The site considered here, on interleukin-2, posed a problem of mixed chemistry. Its hydrophobic side chains lay among lysines, glutamates and polar loops, so a binder had to cover nonpolar surface while leaving charged groups either solvated or paired. Every structure and binding verdict below came from computation, not from measurement.

Target sequence: MYRMQLLSCIALTLAVLANSAPTSSSKRETQQQLKQLQMDLKLLLEGVNNNKNPKLSKILTFKINMPKKATELKHLQCLEEELKPLEEMLKNFLSKDIKELMSNINVTVLGLKGSETRFTCEYDNETETIVEFLNKWITFCQSIISTLT

Starting minibinder, 66 residues: NMSPQRLKNRIELLANFMKFLAESMKEAAEAGEPGWKEEIKTLARLYKELSKTYISLNIALREALQ

In silico complex, binder last:
Amino acid sequence: MYRMQLLSCIALTLAVLANSAPTSSSKRETQQQLKQLQMDLKLLLEGVNNNKNPKLSKILTFKINMPKKATELKHLQCLEEELKPLEEMLKNFLSKDIKELMSNINVTVLGLKGSETRFTCEYDNETETIVEFLNKWITFCQSIISTLT
Amino acid sequence: NMSPQRLKNRIELLANFMKFLAESMKEAAEAGEPGWKEEIKTLARLYKELSKTYISLNIALREALQ
């Protein structure tokens, strides 16, 4: 009786396809969150670049951790881990809006990196400035967005 | 949680920032511009908070290297 075996193969194939393909709604939500993250990072970079506080210019020479890899959403763990020290350095030298902006970035990063998270972030041996750090993650956002479109 | 390399980099960052805060407090006192005492109070509070983190990270690094 080949009919029962055929139906079993068809059912198994459909189950695999249903479990392996992300929905277009999930993909669009991820793309929207990445665009939001990219915009918030650009606003932070603009705030840093346009500020005339001479003490900020010295802080901008300090070097912070850079990710060894930044090619997938799980690598946002590396961004999340640097947000607290970044906020501490900037909060007293930029506008009051920095706390809200940093909070929005953190929430968005947590949503994007996912819950399957025993990922241990690996860091590059070379550290870079705050401006290079921000540009790296802005570029990351654009790269993943392009993959999703 | 943190790798030894990440801990070393963060400790160096905090040391640099704390040194900057100490220099800023010294400069504020030397300049004596209006509000200098309140500026020093703000910077000293931040310095104190960061020193707790600095100590904690050094302990974590020591444990990670054992």

Each mutant was made from the best binder so far, the incumbent, and compared with it.

## Mutant 1: Arg6→Glu

Binder Arg6, in helix 1, formed salt bridges with target Glu81 and Glu82 and touched Tyr123. Reversing its charge was expected to help, and Glu6 was carried forward. Glu6 stayed against target Tyr123 and hydrogen-bonded to its backbone. That bond may have outweighed the lost salt bridges, which are often worth little when exposed to water.

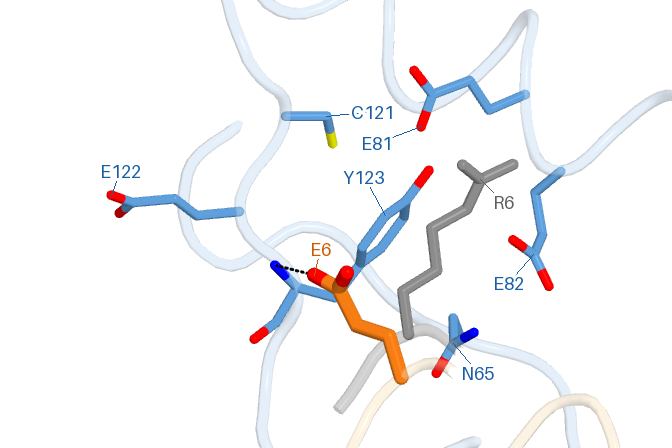
Arg6→Glu near target Glu81, Glu82 and Tyr123, with the old side chain gray, the new one orange and target residues blue. Dashes in these pictures mark polar contacts in a single prediction; some don't hold up in repeat predictions, and the text doesn't count them.

## Mutant 2: Leu43→Ala

Binder Leu43, in helix 2, only grazed target Phe93. The alanine mutant came out far behind in the prediction and was dropped. It could not be placed reliably on the target. So slight a contact hardly explains the loss; leucine may have supported the binder's own fold.

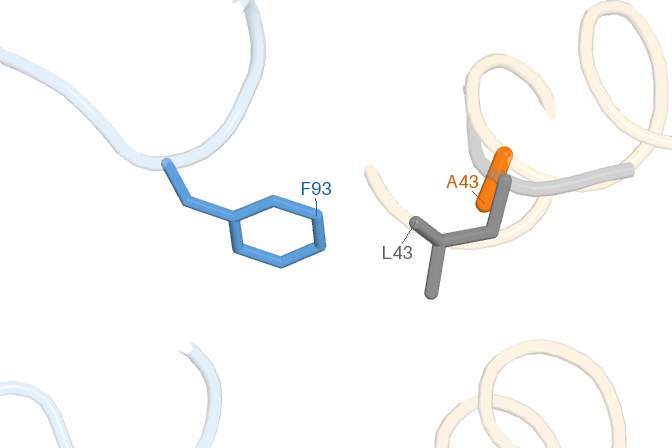
Leu43→Ala beside target Phe93, laid onto the earlier design's pose.

## Mutant 3: Arg10→Asn

Binder Arg10 paired with target Glu82 and lay against Pro85. With asparagine, the design was far less likely to bind, by the model, so arginine stayed. No dependable binding geometry emerged, suggesting that this incumbent relied on arginine's reach or charge.

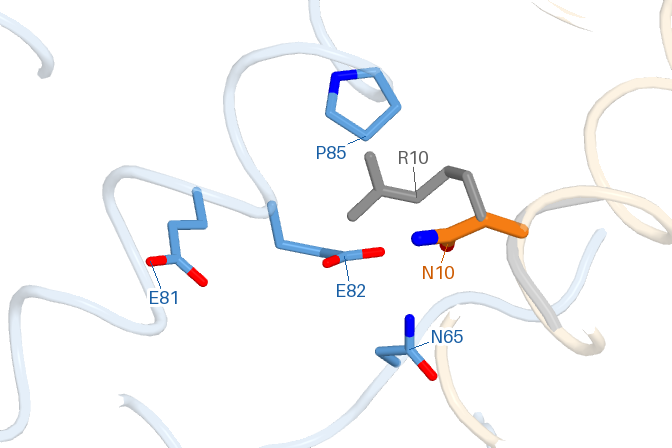
Arg10→Asn near target Glu82 and Pro85, laid onto the earlier design's pose.

## Mutant 4: Glu6→Gln

Binder Glu6 touched target Tyr123 and hydrogen-bonded to its backbone. Glutamine was expected to enhance affinity and entered the incumbent. The contacts were unchanged, so the benefit probably came from removing a negative charge near target Glu81 and Glu82.

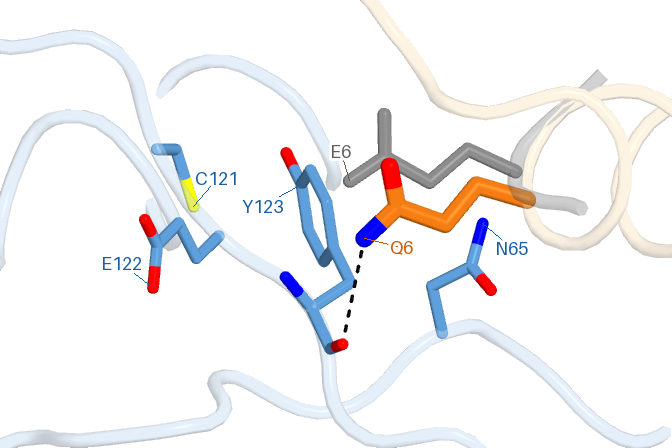
Glu6→Gln beside target Asn65, Glu122 and Tyr123.

## Mutant 5: Leu14→Tyr

Binder Leu14, in helix 1, had no consistent contact with the target. Tyrosine came out ahead in the prediction and was kept. It reached target Pro85 and hydrogen-bonded to Glu88, plausibly because a ring tipped with a hydroxyl suits adjoining nonpolar and acidic groups. Binder Gln6 also traded its hydrogen bond to target Tyr123 for one from its own backbone to target Asn65.

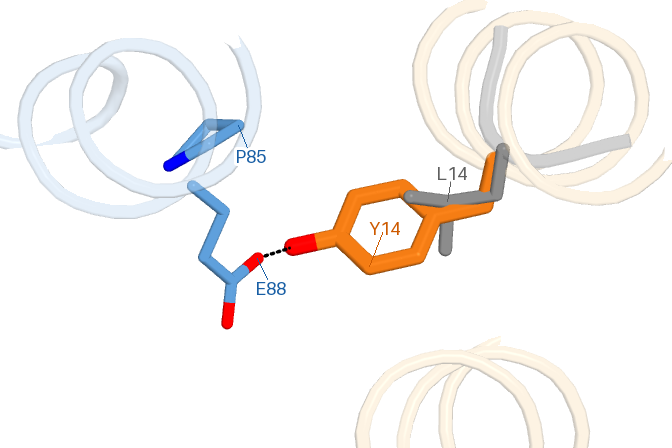
Leu14→Tyr beside target Pro85 and Glu88.

## Mutant 6: Phe17→Tyr

Binder Phe17 sat among target Ile59, Phe62, Glu88, Met89 and Phe93. Adding a hydroxyl was expected to hurt, and the incumbent stood. Tyr17 kept the hydrophobic neighbors and hydrogen-bonded to the backbone of target Glu88, but binder Gln5 and Asn9 lost contacts with the target loop around Asp124. Accommodating the hydroxyl may have shifted the helix.

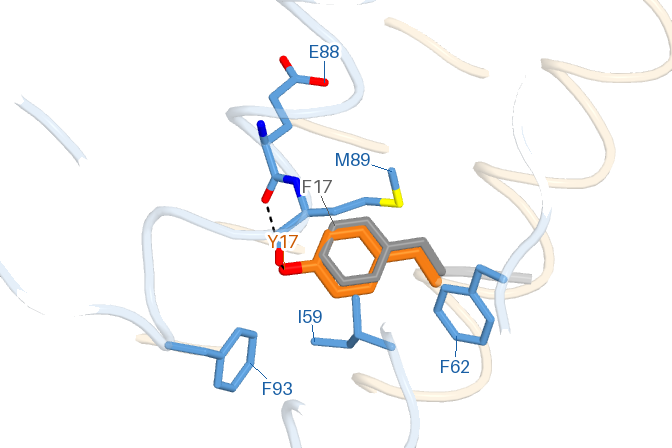
Phe17→Tyr among target Ile59, Phe62, Glu88, Met89 and Phe93.

## Mutant 7: Asn16→Val

Binder Asn16 rested against target Phe62. The valine mutant was more likely to bind, by the model, and became the incumbent. Val16 met the same ring, which its compact, branched shape perhaps fitted better. Helix 2 gained contacts with target Lys55, Asn92 and Phe93, while helix 1 lost some around target Asp124.

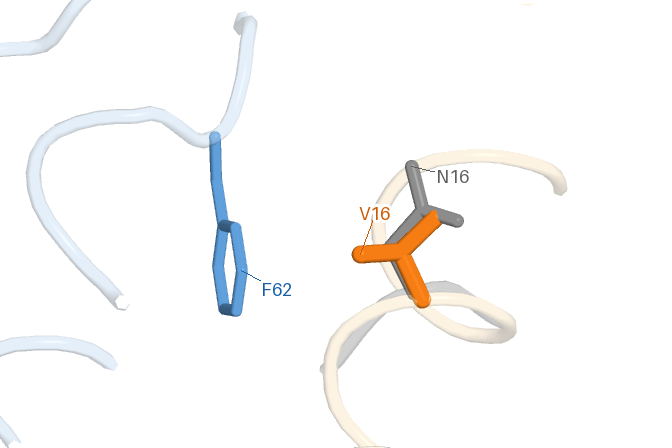
Asn16→Val beside target Phe62.

## Mutant 8: Phe17→Tyr, Glu49→Lys and Leu50→Ala

Binder Phe17 occupied the hydrophobic patch; in helix 2, Glu49 formed a salt bridge with target Lys91, and Leu50 touched target Glu88. Together, the mutations were expected to enhance affinity, and all three were kept.

Tyr17 contacted target Phe62, Glu88 and Met89, while binder Lys49 and Ala50 only skimmed Glu88. Binder Tyr14 gained target Met89, and binder Phe20 gained target Phe93. Since Tyr17 alone had been unfavorable on an earlier incumbent, trimming Leu50 may have made room for it, but no single mutation can be credited.

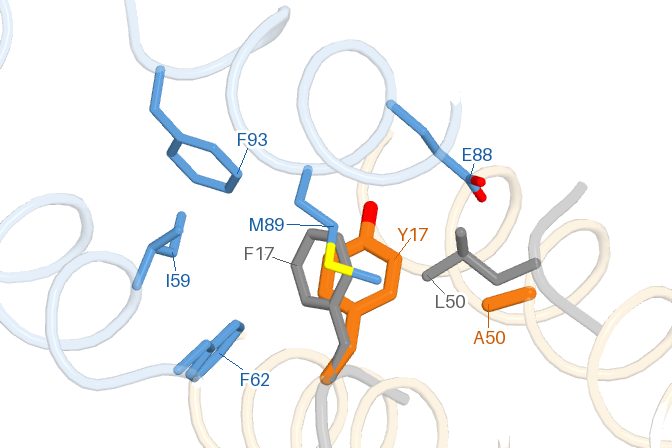
Phe17→Tyr and Leu50→Ala near target Phe62, Glu88 and Met89.

## Mutant 9: Ala15→Ser

Binder Ala15 made no lasting contact with the target. Serine left the prediction essentially unchanged and was not adopted. It found no partner either, as expected outside the interface.

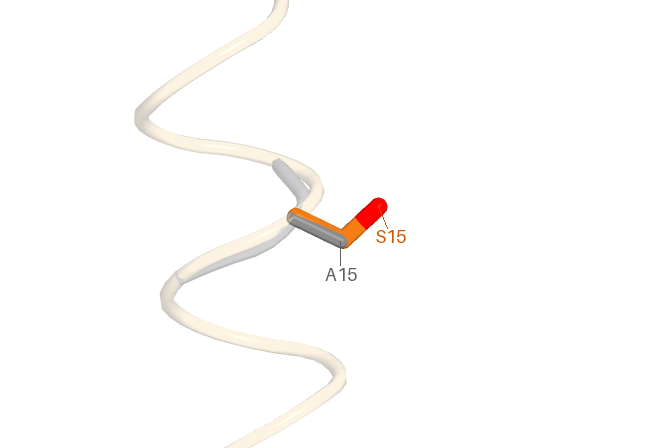
Ala15→Ser, with no target residue close enough to draw.

## Mutant 10: Tyr14→Val

Binder Tyr14 lay against target Pro85, Glu88 and Met89, hydrogen-bonding to the glutamate. Valine was expected to reduce affinity, so tyrosine remained. Val14 was apparently too short to hold any of these contacts, and a new salt bridge between binder Lys49 and target Glu88 did not compensate.

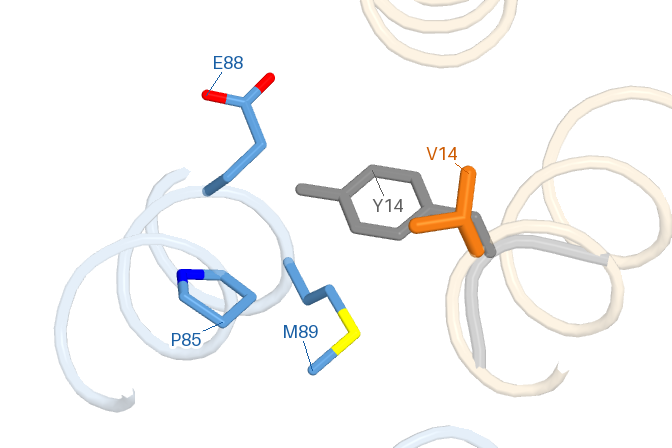
Tyr14→Val near target Pro85, Glu88 and Met89.

## Mutant 11: Val16→Thr

Binder Val16 leaned on target Phe62. Threonine came out level in the prediction, and valine stayed. Thr16 kept the contact. Both residues branch at the β-carbon, unlike asparagine, suggesting that shape mattered more here than polarity.

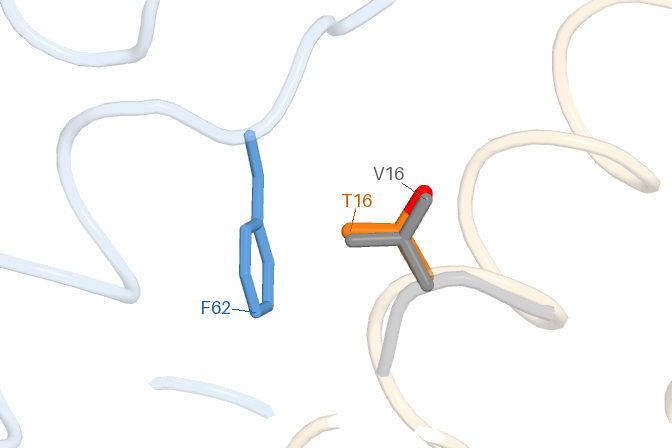
Val16→Thr beside target Phe62.

## Mutant 12: Phe20→Val

Binder Phe20 spanned target Lys55, Lys58, Ile59, Phe62 and Phe93. The valine mutant fell behind in the prediction and was set aside. Val20 reached only Lys58 and Phe62 of that group, presumably leaving bare some nonpolar surface that the ring had covered.

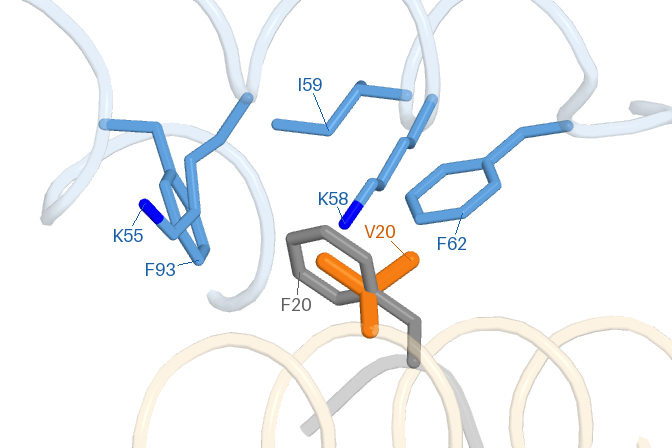
Phe20→Val among target Lys55, Lys58, Ile59, Phe62 and Phe93.

## Mutant 13: Phe20→Val, Arg45→Gln and Lys49→Glu

Binder Phe20 covered the same broad patch, while binder Arg45 and Lys49 brushed target Asn92 and Glu88, respectively. The combination was expected to hurt greatly and was discarded. Val20 again met only target Lys58 and Phe62, Gln45 had no regular partner, and Glu49 grazed target Glu88. Repulsion between these glutamates may have compounded the loss of the ring, although neither helix 2 mutation was tested alone.

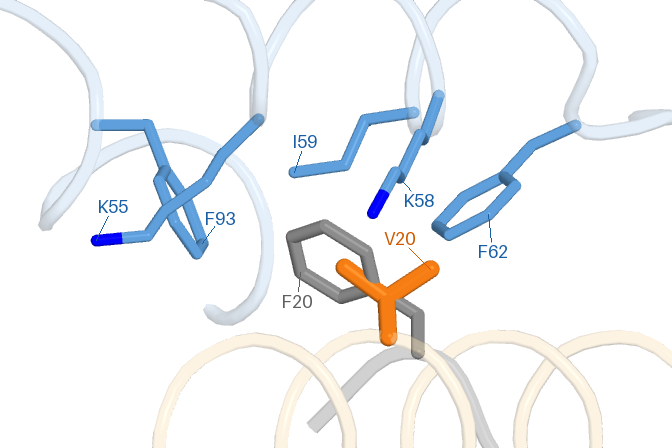
Phe20→Val in the triple mutant, among target Lys55, Lys58, Ile59, Phe62 and Phe93.

## Mutant 14: Arg10→Asn

Binder Arg10 still paired with target Glu82 and touched Pro85. On this incumbent, the asparagine mutant was about as likely to bind, by the model, and was not adopted. Asn10 hydrogen-bonded to target Asn65, and binder Gln5 and Asn9 gained loop contacts. The contrast with mutant 3 suggests that the intervening mutations had made the salt bridge dispensable.

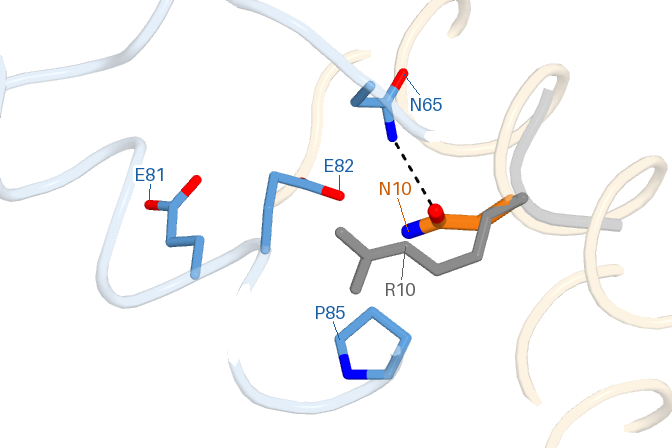
Arg10→Asn near target Asn65, Glu82 and Pro85.

## Mutant 15: Ser24→Arg

Binder Ser24 touched target Lys55. Arginine was expected neither to help nor to hurt, and serine stayed. Arg24 kept the contact but brought two positive charges together. New contacts, including binder Leu21 with target Phe93, may have offset the repulsion.

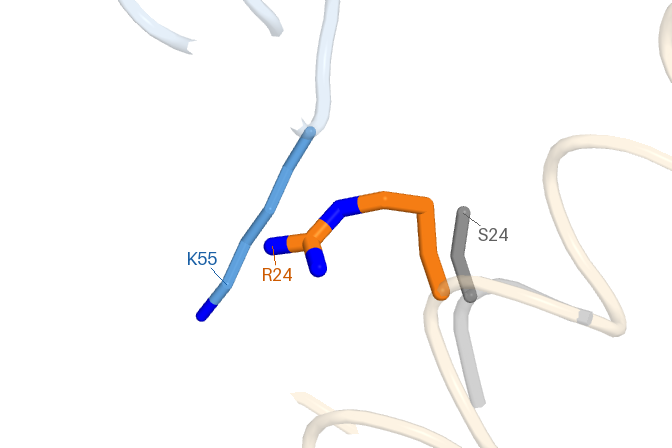
Ser24→Arg beside target Lys55.

## Mutant 16: Lys48→Arg

Binder Lys48, in helix 2, had no stable partner on the target. Predicted affinity scarcely moved with arginine, leaving the incumbent in place. Arg48 preserved the charge and likewise stayed clear of the target, which probably explains the tie.

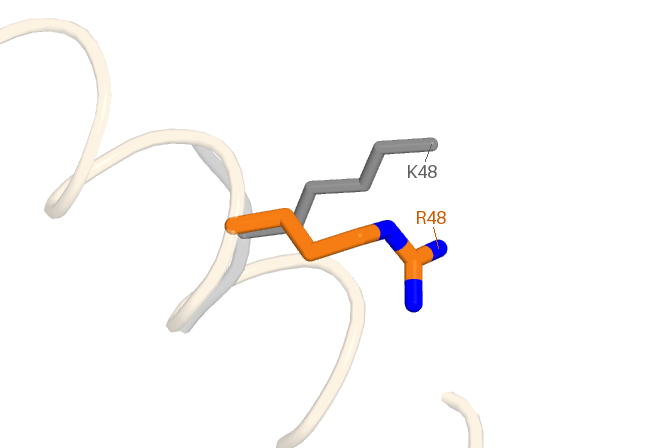
Lys48→Arg, with no target residue close enough to draw.

## Mutant 17: Leu13→Met

Binder Leu13 nestled among target Phe62, Ile64 and Met89. Methionine was expected to reduce affinity and was rejected. Met13 left target Ile64 for Pro85 and Leu86, while binder Tyr17 and Phe20 both lost target Phe62. The longer, unbranched chain seemingly disturbed the seating of these rings.

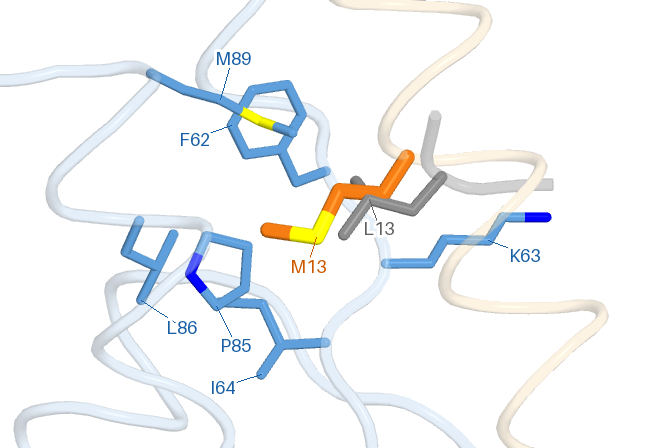
Leu13→Met among target Phe62, Ile64, Pro85, Leu86 and Met89.

## Mutant 18: Gln6→His, Ser24→Ala and Leu43→Phe

Binder Gln6, Ser24 and Leu43 touched target Tyr123, Lys55 and, marginally, Phe93, respectively. The triple mutant tied with the incumbent in the prediction and was not kept. His6 retained target Tyr123, added Asn65 and hydrogen-bonded to Glu82; Ala24 retained target Lys55; and Phe43 met target Lys55 and Phe93. The contacts do not explain why these additions brought no net gain.

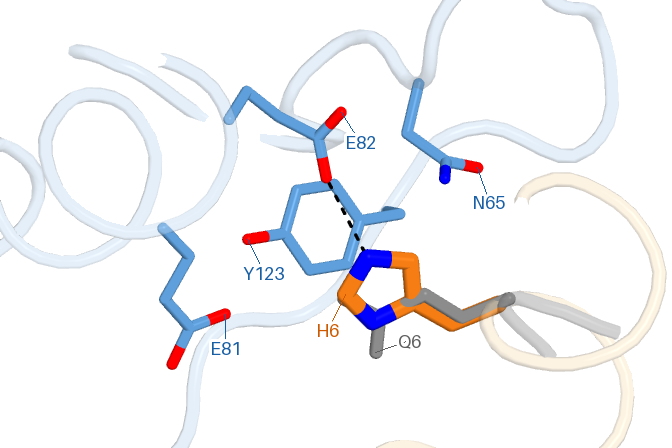
Gln6→His near target Asn65, Glu82 and Tyr123.

## What the target asks of a binder

The best design was mutant 8, which carried Arg6→Gln, Leu14→Tyr, Asn16→Val, Phe17→Tyr, Glu49→Lys and Leu50→Ala. It came out far ahead of the start in the prediction, with a confidently modelled interface.

Final sequence: NMSPQQLKNRIELYAVYMKFLAESMKEAAEAGEPGWKEEIKTLARLYKKASKTYISLNIALREALQ

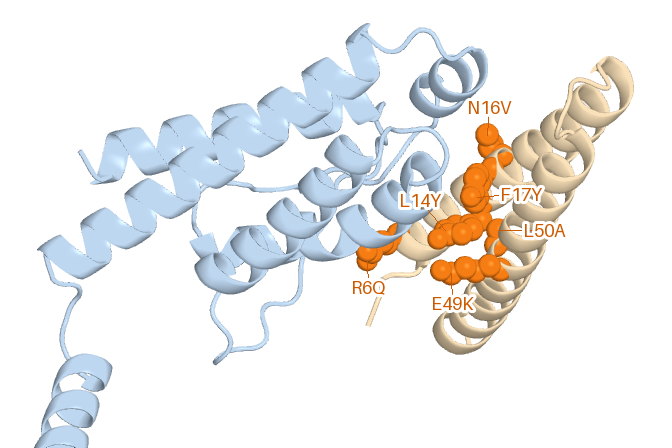
The final complex, with the target pale blue, the binder pale orange and side chains that differ from the start as orange spheres.

The predictions favored an interface carried by binder helix 1. They preferred leucine at position 13 against target Phe62, Ile64 and Met89; tyrosine at 14 reaching target Pro85 and Glu88; a small β-branched residue at 16 on target Phe62; and phenylalanine at 20 across target Ile59, Phe62 and Phe93. Position 17 held an aromatic ring throughout, with tyrosine favored only in the company of binder Lys49 and Ala50. Near the target's acidic edge, neutral glutamine at position 6 was preferred to arginine or glutamate.

The changes to avoid, by the model, were shrinking the rings at binder positions 14 and 20, placing methionine at 13, and cutting Leu43 to alanine despite its slight contact. Arginine remained the safer choice at position 10, since its loss was tolerated only after other parts of the interface had changed.